# Mutating a nanobody against a DUF2087 domain protein

The target is a DUF2087 domain-containing protein from Eubacteriales, and the sequence here may be just one domain of it.

Target sequence: MDLKSELRNYLDDEGRLKLYPSKKKYKILSLMFFASKFEKGVSYTEKEVNEILDKAHTFNDRCLIRRELFNKGFLGRLDDCSKYWLEEKQPELNDFKLD

Starting nanobody (VHH): QVQLQESGGGLVQAGGSLRLSCAASGGTSSISEMAWFRQAPGKAREFAAGIALYSGNPDYEDSVKGRFTISRDNAKNTMYLQMNSLKPEDTAVYYCAAESRSLGENGNISFFYDYWGKGTQVTVSS

The two are predicted to dock like this:
């Protein structure tokens, strides 16, 4: 699956997401796009996560994106949010009821 | 079908406090997350605060951390947002939203913010 092609109407000329889509399929594809900016085996602080997200989108809603990435299983985190990591098993589009 | 009703909005002077309430009714046993979103005039709606109902873990948008506190009364199916040290920049319509989790027929999972209140206006005057 080519995320850039699927999201082309949601990306600006610099490849940043311009808005968090309203349609469920494209919400999940957007989260896959954000997750692709993280490396497996790396530990991130919340500030580092925010910096990565800020570079990848233009609509200034990093807290929602970060929470969605955690809640939907793309990122793991400690309960006090002091440490984040990319989950080894990444969610797939078919894991979600999209209708 | 979950229904959400906000209350507690109003006009307050800068530095003041308000407490928003969101009462949930209908099929509330499937609700996994509740959140407050806000929309200032001429701006996109943004996440302000959220709470996971099983763990009680809150999250806050950076500009409200330390000033806003989200909490839930499980017995009343009501979420609260205590807003202290209010600033004119907090002026917005505040929306209650809920995410319910349910298993689809194909084994897939629905967990999106599908339920929204009509919003309550908060206006902070200088």
């Amino acid at each position: 699956m080519d995320l850039k092609s699927e999201l082309r109407n949601y990306l600006d000329d610099e490849g940043r997401l311009k808005l968090y889509p309203s349609k469920k399929k494209y919400k999940i594809l957007s989260l896959m796009f954000f997750a692709s900016k993280f490396e497996k085996g790396v530990s991130y602080t919340e500030k580092e996560v925010n910096e990565i997200l800020d570079k990848a989108h233009t609509f200034n809603d990093r807290c929602l994106i970060r929470r969605e990435l955690f809640n939907k299983g793309f990122l793991g985190r400690l309960d006090d949010c002091s440490k984040y990591w990319l989950e080894e098993k990444q969610p797939e589009l078919n894991d979600f009821k999209l209708d | 079908q979950v229904q959400l009703q906000e209350s507690g909005g109003g006009l307050v002077q800068a530095g003041g406090s308000l407490r928003l309430s969101c009462a949930a009714s209908g099929g509330t046993s499937s609700i996994s997350e509740m959140a407050w979103f806000r929309q200032a005039p001429g701006k996109a709606r943004e996440f302000a605060a959220g709470i996971a109902l099983y763990s009680g873990n809150p999250d806050y948008e950076d500009s409200v951390k330390g000033r806003f506190t989200i909490s839930r009364d499980n017995a009343k199916n009501t979420m609260y947002l205590q807003m202290n040290s209010l600033k004119p920049e907090d002026t917005a319509v505040y929306y209650c939203a809920a995410e319910s989790r349910s298993l689809g027929e194909n084994g897939n999972i629905s967990f999106f913010y599908d339920y929204w209140g009509k919003g309550t206006q908060v206006t902070v005057s200088s």

The site is largely helical and rich in positive charge, including target Lys24, Lys27, Arg62, Arg66, Arg67 and Lys72, with Arg77 on a strand. Target Ile28 and Leu64 offer hydrophobic surface, and the stretch from Asp95 to Lys97 near the C-terminus lies against the nanobody's CDR3.

All structures here are predicted, and the binding outcomes are computed from their interfaces, not measured. Numbering runs sequentially along each chain and follows no antibody scheme. Mutations are always in the binder, and each design is compared with its parent sequence, the best one up to that point.

## Design 1: G104E

G104E is predicted to be unfavorable for binding. Gly104, in CDR3, only grazes target Lys97, whereas glutamate rests against that lysine and forms a salt bridge with it. That looks like a gain, so the contacts don't explain the result. The loop may depend on glycine's backbone freedom. The starting sequence stays the parent.

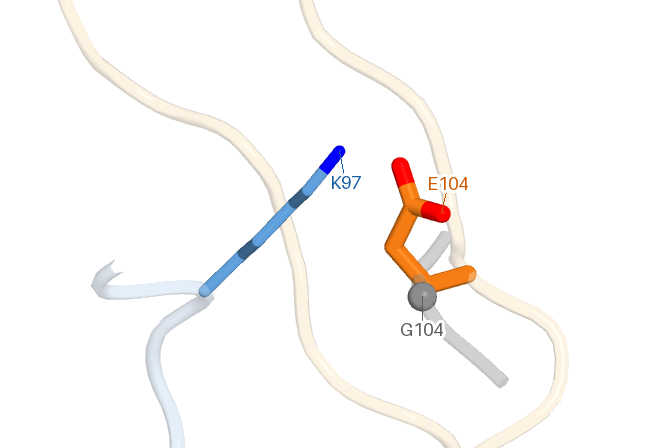
G104E beside target Lys97, with the old side chain in gray, the new one in orange and the target in blue. Only one of the repeated predictions is pictured each time, with dashes for its possible hydrogen bonds; some don't hold up in repeat predictions, and the text doesn't count them.

## Design 2: F111V

F111V improves predicted affinity for the target. In CDR3, Phe111 lies against target Asn71, Lys72 and Phe96, and its backbone hydrogen-bonds to Lys72. Valine keeps both interactions with Lys72 and gives up the others. Elsewhere, binder Asp59 trades a salt bridge with target Arg77 for one with Arg66, and binder Phe112 loses contact with target Leu98.

A compact, beta-branched side chain may steady the loop or let the nanobody settle more comfortably. F111V is carried forward into the parent sequence.

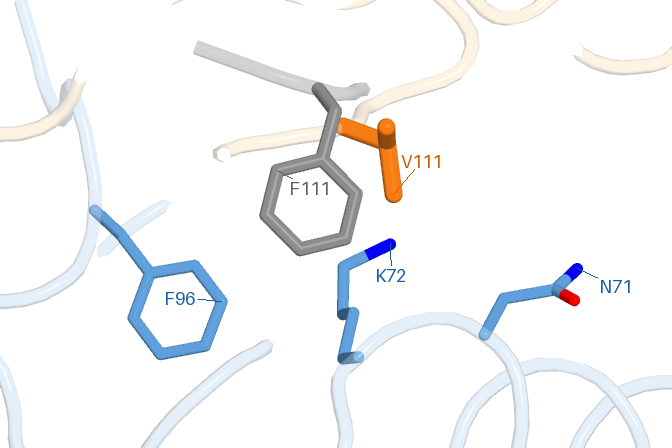
F111V with target Asn71, Lys72 and Phe96.

## Design 3: E99S and N106G

Together, E99S and N106G are expected to make the nanobody bind far worse, and it no longer has a reliable placement on the target. Both positions are in CDR3. Glu99 forms a salt bridge with target Lys72, despite sitting near target Glu68, while Asn106 has no consistent partner.

Serine would relieve the clash of like charges but also forfeit the salt bridge, which may be the greater cost. Added flexibility from glycine could contribute too. Neither mutation is kept.

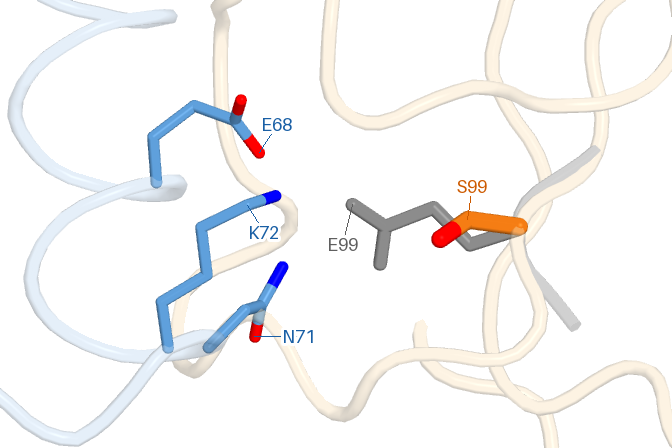
E99S overlaid on the parent's pose, near target Glu68, Asn71 and Lys72.

## Design 4: N108D

N108D is computed to be strongly unfavorable for binding. In the parent sequence, CDR3 residue Asn108 just brushes target Asp95, and with aspartate there the binding mode becomes uncertain.

The two side chains are nearly the same shape, so repulsion from Asp95 or loss of the amide's hydrogen-bond donor could be responsible. So light a contact hardly explains a drop this large, though. Asn108 stays.

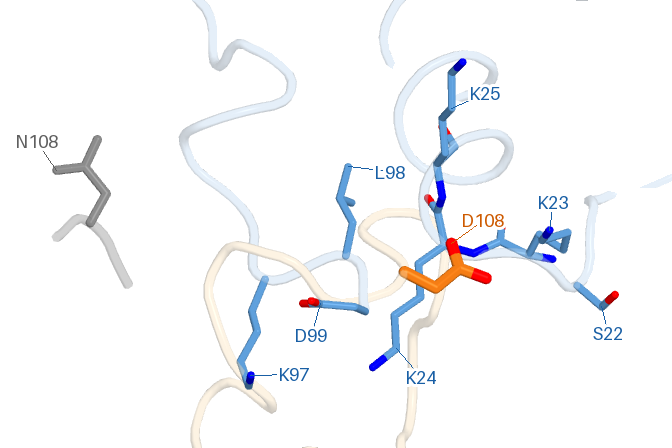
N108D on the parent's pose, with target residues including Lys24, Lys97 and Asp99.

## Design 5: N106G and F112E

Pairing N106G with F112E greatly weakens predicted affinity, leaving no dependable model of the complex. Within CDR3, Asn106 makes no lasting contact, but Phe112 nestles among target Lys24, Lys27, Ile28, Lys72 and Phe96.

Those lysines might seem to invite a glutamate. However, lysine has a long hydrocarbon stem, and alongside isoleucine and phenylalanine such stems can make a good seat for an aromatic ring. Losing the ring is the likelier cause, although N106G cannot be ruled out. Both are dropped.

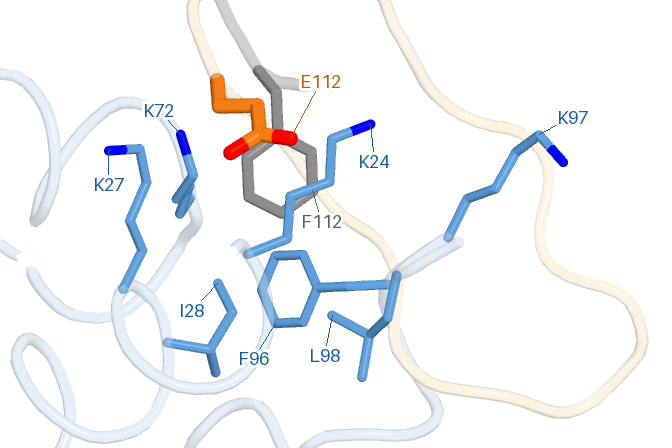
F112E on the parent's pose, among target Lys24, Lys27, Ile28, Lys72 and Phe96.

## Design 6: A52E

A52E makes the nanobody bind far worse in the prediction. Ala52, in CDR2, sits at the very edge of contact with target Arg67. Glutamate could in principle pair with that arginine, yet the variant finds no convincing bound position. There may simply be too little room for a long, charged side chain where a methyl group fits. The parent sequence keeps alanine.

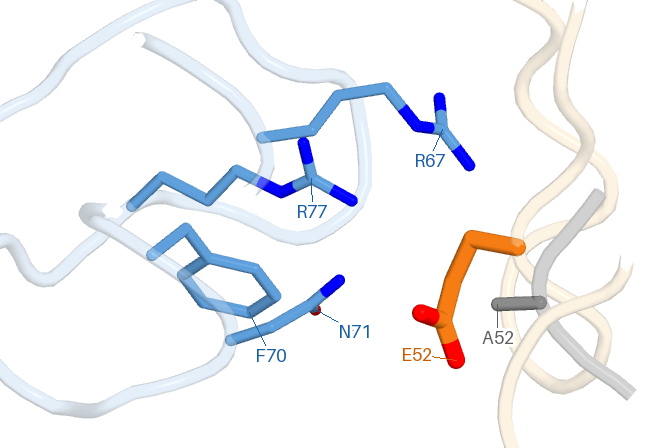
A52E with target Arg67, Phe70, Asn71 and Arg77.

## Design 7: S110K and F112Q

S110K plus F112Q is predicted to be highly unfavorable for binding, with no trustworthy arrangement of the two proteins. In the parent's CDR3, Ser110 lightly touches target Lys97, and Phe112 occupies the patch around target Ile28.

Glutamine is neutral but still polar, and probably a poor substitute for the ring. The new lysine could also be repelled by target Lys97. The two effects can't be separated here, and neither mutation goes forward.

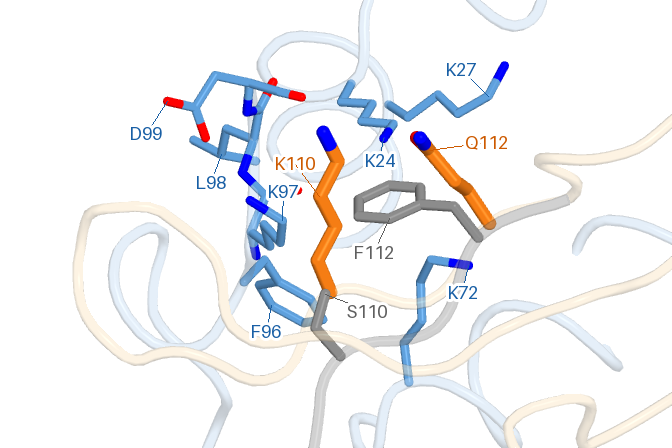
F112Q and S110K on the parent's pose, near target Lys24, Lys27, Lys72, Phe96 and Lys97.

## Design 8: I51Q and G104I

I51Q with G104I sharply lowers modelled affinity. At CDR2 position 51, glutamine skims target Arg67 just as isoleucine does. In CDR3, Ile104 presses against target Lys97, which glycine scarcely reaches.

These contacts don't account for the loss. Position 51 usually helps pack a nanobody's own core, where a polar residue would be costly, and a branched residue at 104 may restrict the loop. The pair is discarded.

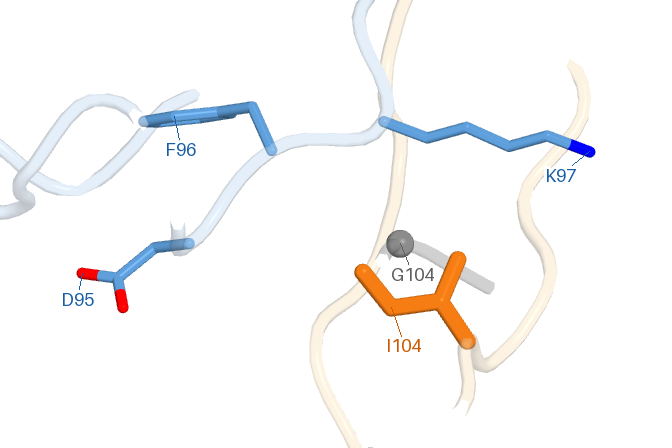
G104I near target Asp95, Phe96 and Lys97, with the parent overlaid on the variant's pose.

## Design 9: D59S

With D59S, the nanobody is expected to bind much worse. Asp59, in CDR2, forms salt bridges with target Arg66 and Arg67 and also lies against Arg67. Serine can hydrogen-bond but has no charge to offer these arginines, which plausibly explains why the complex can no longer be modelled with confidence. Asp59 is retained.

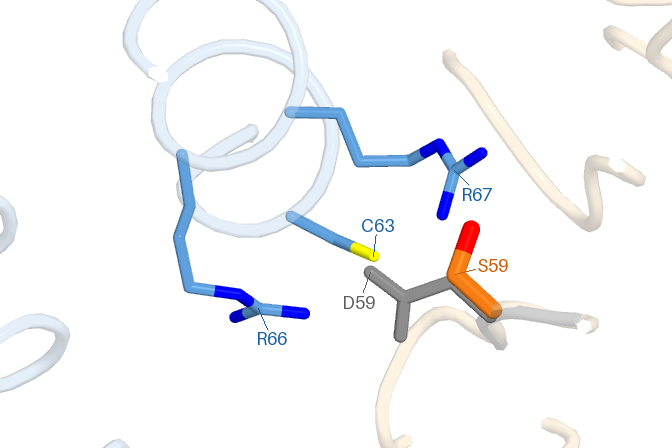
D59S on the parent's pose, beside target Cys63, Arg66 and Arg67.

## Design 10: G104M and F112R

The CDR3 combination of G104M and F112R is computed to be very unfavorable for binding, and no clear binding mode emerges. Gly104 has only a glancing contact with target Lys97, while Phe112 is flanked by target Lys24, Lys27 and Lys72.

Arginine would bring positive charge into that already positive patch while removing the phenyl ring. That seems a sufficient reason, but methionine may disturb the loop as well. The parent sequence is unchanged.

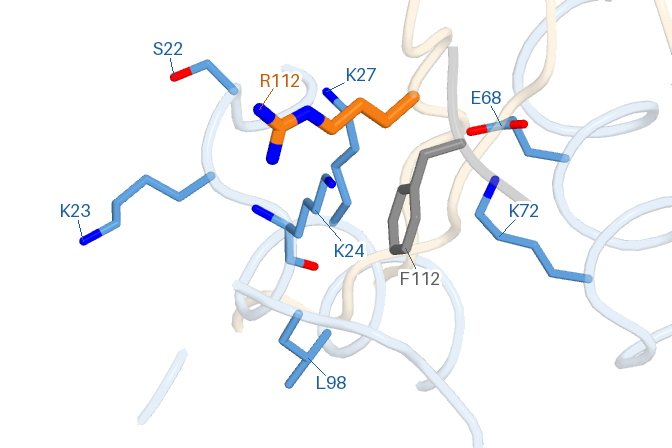
F112R on the parent's pose, with target residues including Lys24, Lys27, Glu68 and Lys72.

## Design 11: D59P and D114E

D59P and D114E together severely weaken predicted affinity, leaving the nanobody's position in doubt. In the parent sequence, Asp59 in CDR2 pairs with target Arg66 and Arg67, and Asp114 in CDR3 pairs with target Lys24.

Proline removes the charge at 59 and constrains the backbone, whereas glutamate at 114 keeps the charge and adds a methylene. D59P looks the more disruptive, but this design doesn't isolate it. Neither is adopted.

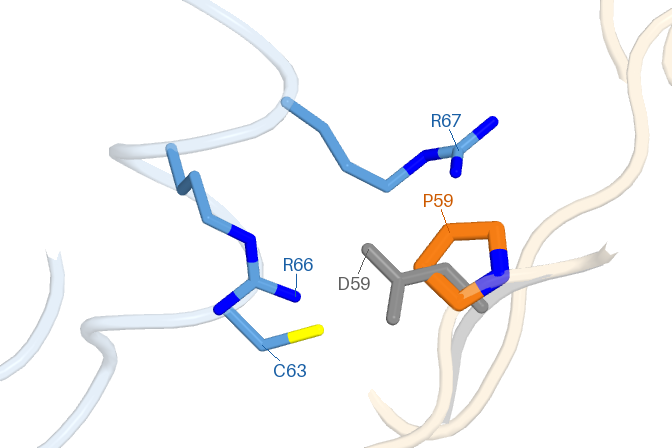
D59P on the parent's pose, next to target Cys63, Arg66 and Arg67.

## Design 12: G104A and N106Y

G104A and N106Y make the nanobody a far worse binder by prediction, without a well-defined complex. Gly104 hardly meets target Lys97 and Asn106 has no stable contact, so lost interactions offer little explanation.

Glycine and asparagine both tolerate backbone angles that other residues find difficult. Replacing them may reshape CDR3 and displace the residues that do touch the target. Both original residues stay.

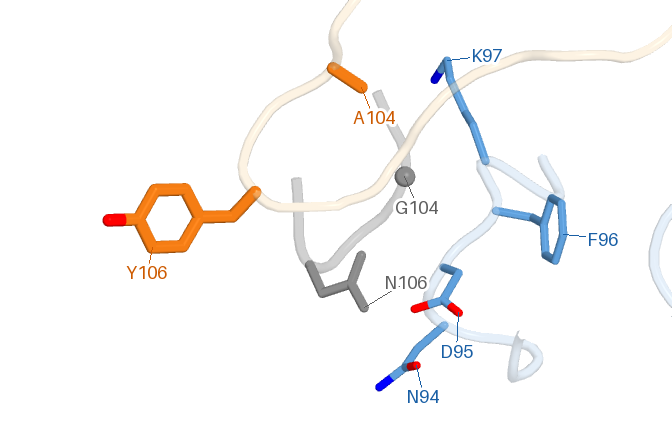
G104A and N106Y on the parent's pose, alongside target Asn94, Asp95, Phe96 and Lys97.

## Design 13: D59V

D59V is expected to be strongly unfavorable for binding. Valine is roughly the size of aspartate, but it cannot reproduce this CDR2 residue's salt bridges with target Arg66 and Arg67, and the variant has no reliable bound orientation. Taken with D59S, this suggests that neither a small polar group nor hydrophobic bulk replaces the carboxylate. The mutation is dropped.

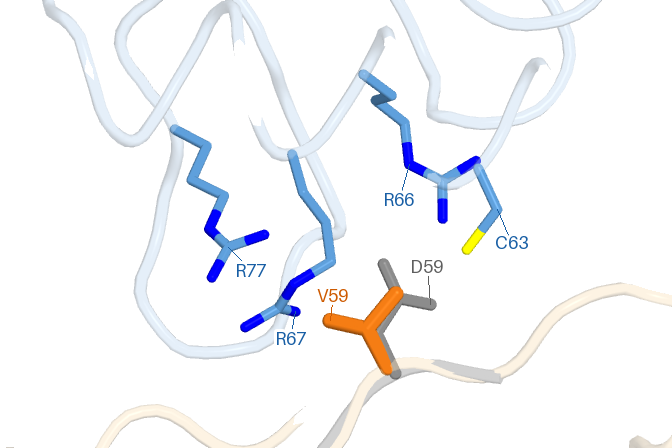
D59V on the parent's pose, with target Cys63, Arg66, Arg67 and Arg77.

## Design 14: N57P and P58Q

N57P with P58Q greatly improves predicted affinity. The pair effectively moves a CDR2 proline one position earlier. Asn57 hydrogen-bonds to the backbone of target Asp79, whereas Pro57 sits against target Asp79 and Cys81 and accepts a hydrogen bond from target Arg67 through its backbone. Pro58 has no regular contact, and Gln58 only grazes Arg67.

Binder Asp59 also regains its salt bridge with target Arg77 while keeping Arg66 and Arg67. Moving the proline may set the backbone in a shape that suits this arginine cluster, though neither mutation can take the credit alone. Both join F111V in the parent sequence.

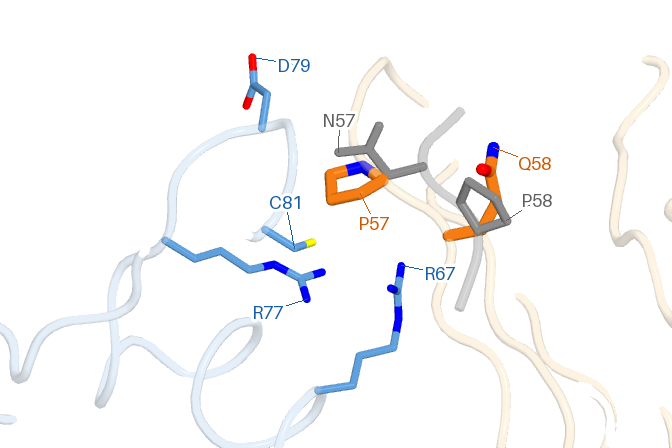
N57P and P58Q with target Arg67, Arg77, Asp79 and Cys81.

## Design 15: P57S and Q58T

P57S and Q58T are predicted to make the nanobody bind worse. Ser57 preserves the backbone hydrogen bond to target Arg67 and adds a hydrogen bond to target Arg77, but loses proline's packing against Asp79 and Cys81. Thr58, like glutamine, makes only marginal contact with Arg67.

Proline's packing and rigidity may be worth more than the extra polar contact, although threonine could share the blame. Pro57 and Gln58 remain.

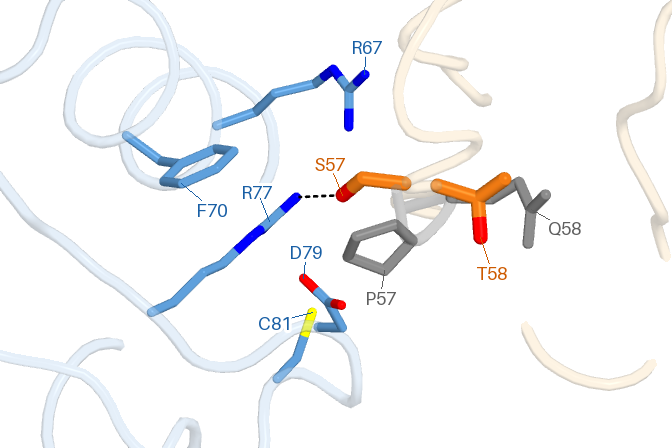
P57S and Q58T with target Arg67, Phe70, Arg77, Asp79 and Cys81.

## Design 16: D59N

D59N is highly unfavorable for modelled binding, and the placement of the nanobody becomes unreliable. In the current parent sequence, Asp59 bridges to target Arg66, Arg67 and Arg77, with the like-charged target Glu46 nearby.

Asparagine keeps almost the same shape without the charge, making this the cleanest evidence that charge is what matters here. Any relief from Glu46 apparently falls well short of repaying the lost salt bridges. Aspartate stays.

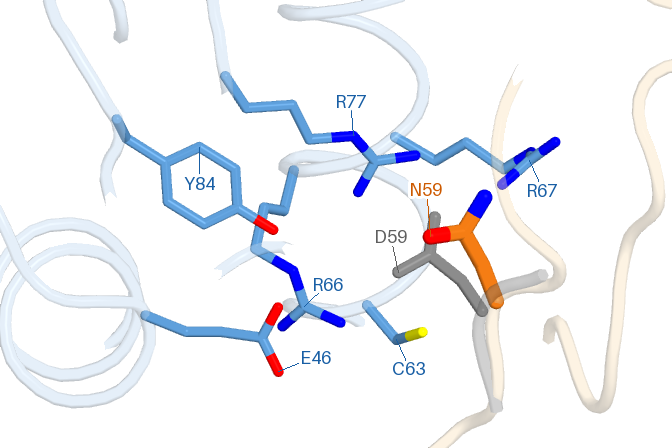
D59N on the parent's pose, with target residues including Glu46, Arg66, Arg67 and Arg77.

## Design 17: E33S and I109P

Combining E33S and I109P greatly reduces computed affinity. Glu33, in CDR1, forms a salt bridge with target Arg67 and a hydrogen bond with target Asn71, while serine scarcely reaches either. Ile109, in CDR3, makes backbone-to-backbone hydrogen bonds with target Asp95 and Lys97. Proline, which lacks a backbone NH, loses that pairing and merely brushes target Phe96 and Lys97.

Elsewhere, binder Pro57 loses its hydrogen bond to target Arg67. Target Arg66 loses its salt bridge with binder Asp59 and ends up near the like-charged binder Lys65. Binder Tyr113 gains a hydrogen bond to Arg67, and Asp59 is no longer close to target Glu46, but these gains apparently don't compensate. Either mutation could drive the loss, and neither is kept.

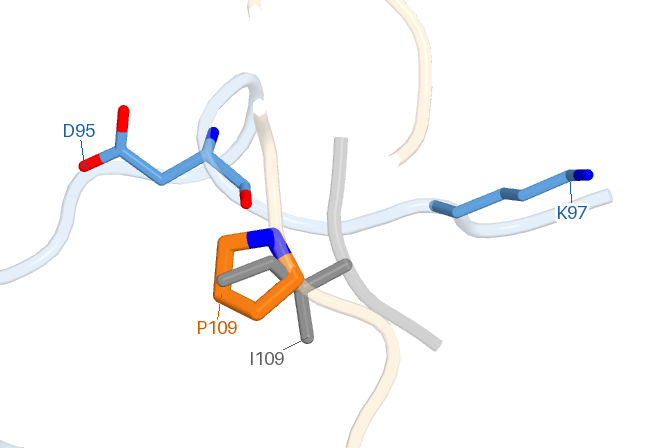
I109P beside target Asp95 and Lys97.

## The resulting sequence

The best overall is design 14, which carries N57P, P58Q and F111V. It is predicted to bind far better than the starting nanobody, and its interface is modelled with confidence.

Final sequence: QVQLQESGGGLVQAGGSLRLSCAASGGTSSISEMAWFRQAPGKAREFAAGIALYSGPQDYEDSVKGRFTISRDNAKNTMYLQMNSLKPEDTAVYYCAAESRSLGENGNISVFYDYWGKGTQVTVSS

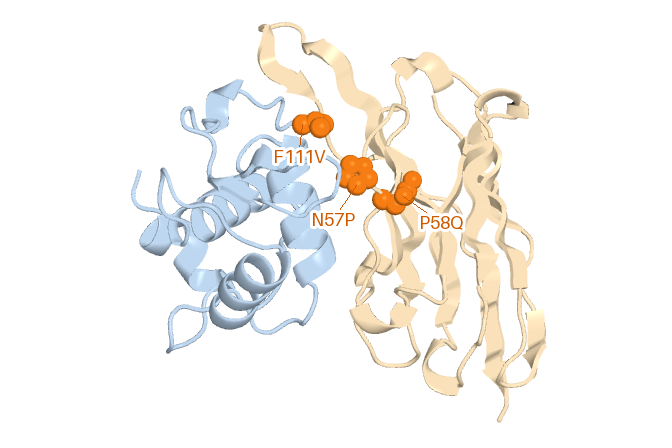
The whole final complex, with the target in pale blue, the binder in pale orange and the side chains changed by N57P, P58Q and F111V as orange spheres.

## What this target wants from a binder

The predictions favor acidic residues placed precisely against the target's basic ones. Binder Asp59, facing target Arg66, Arg67 and Arg77, has the strongest support, since serine, valine and asparagine each fare far worse. Binder Glu33, Glu99 and Asp114 pair with target Arg67, Lys72 and Lys24 respectively, though none is mutated alone.

They also favor Pro57 with Gln58 in CDR2, valine over phenylalanine at binder position 111, and a residue at 109 that can pair with the target's backbone. Binder position 112 appears to want a hydrophobic ring, with the caveat that its replacements all come with a second mutation. The framework contacts are untested: Phe37 and Phe47 cover the area around target Leu64, while binder Asp62 and Lys65 pair with target Arg62 and Glu46.

The predictions argue against adding acids just because the site is basic, as A52E, G104E and N108D all lose ground. Gly104 is also best left alone, since every design that replaces it is predicted to bind worse, even when it gains contacts.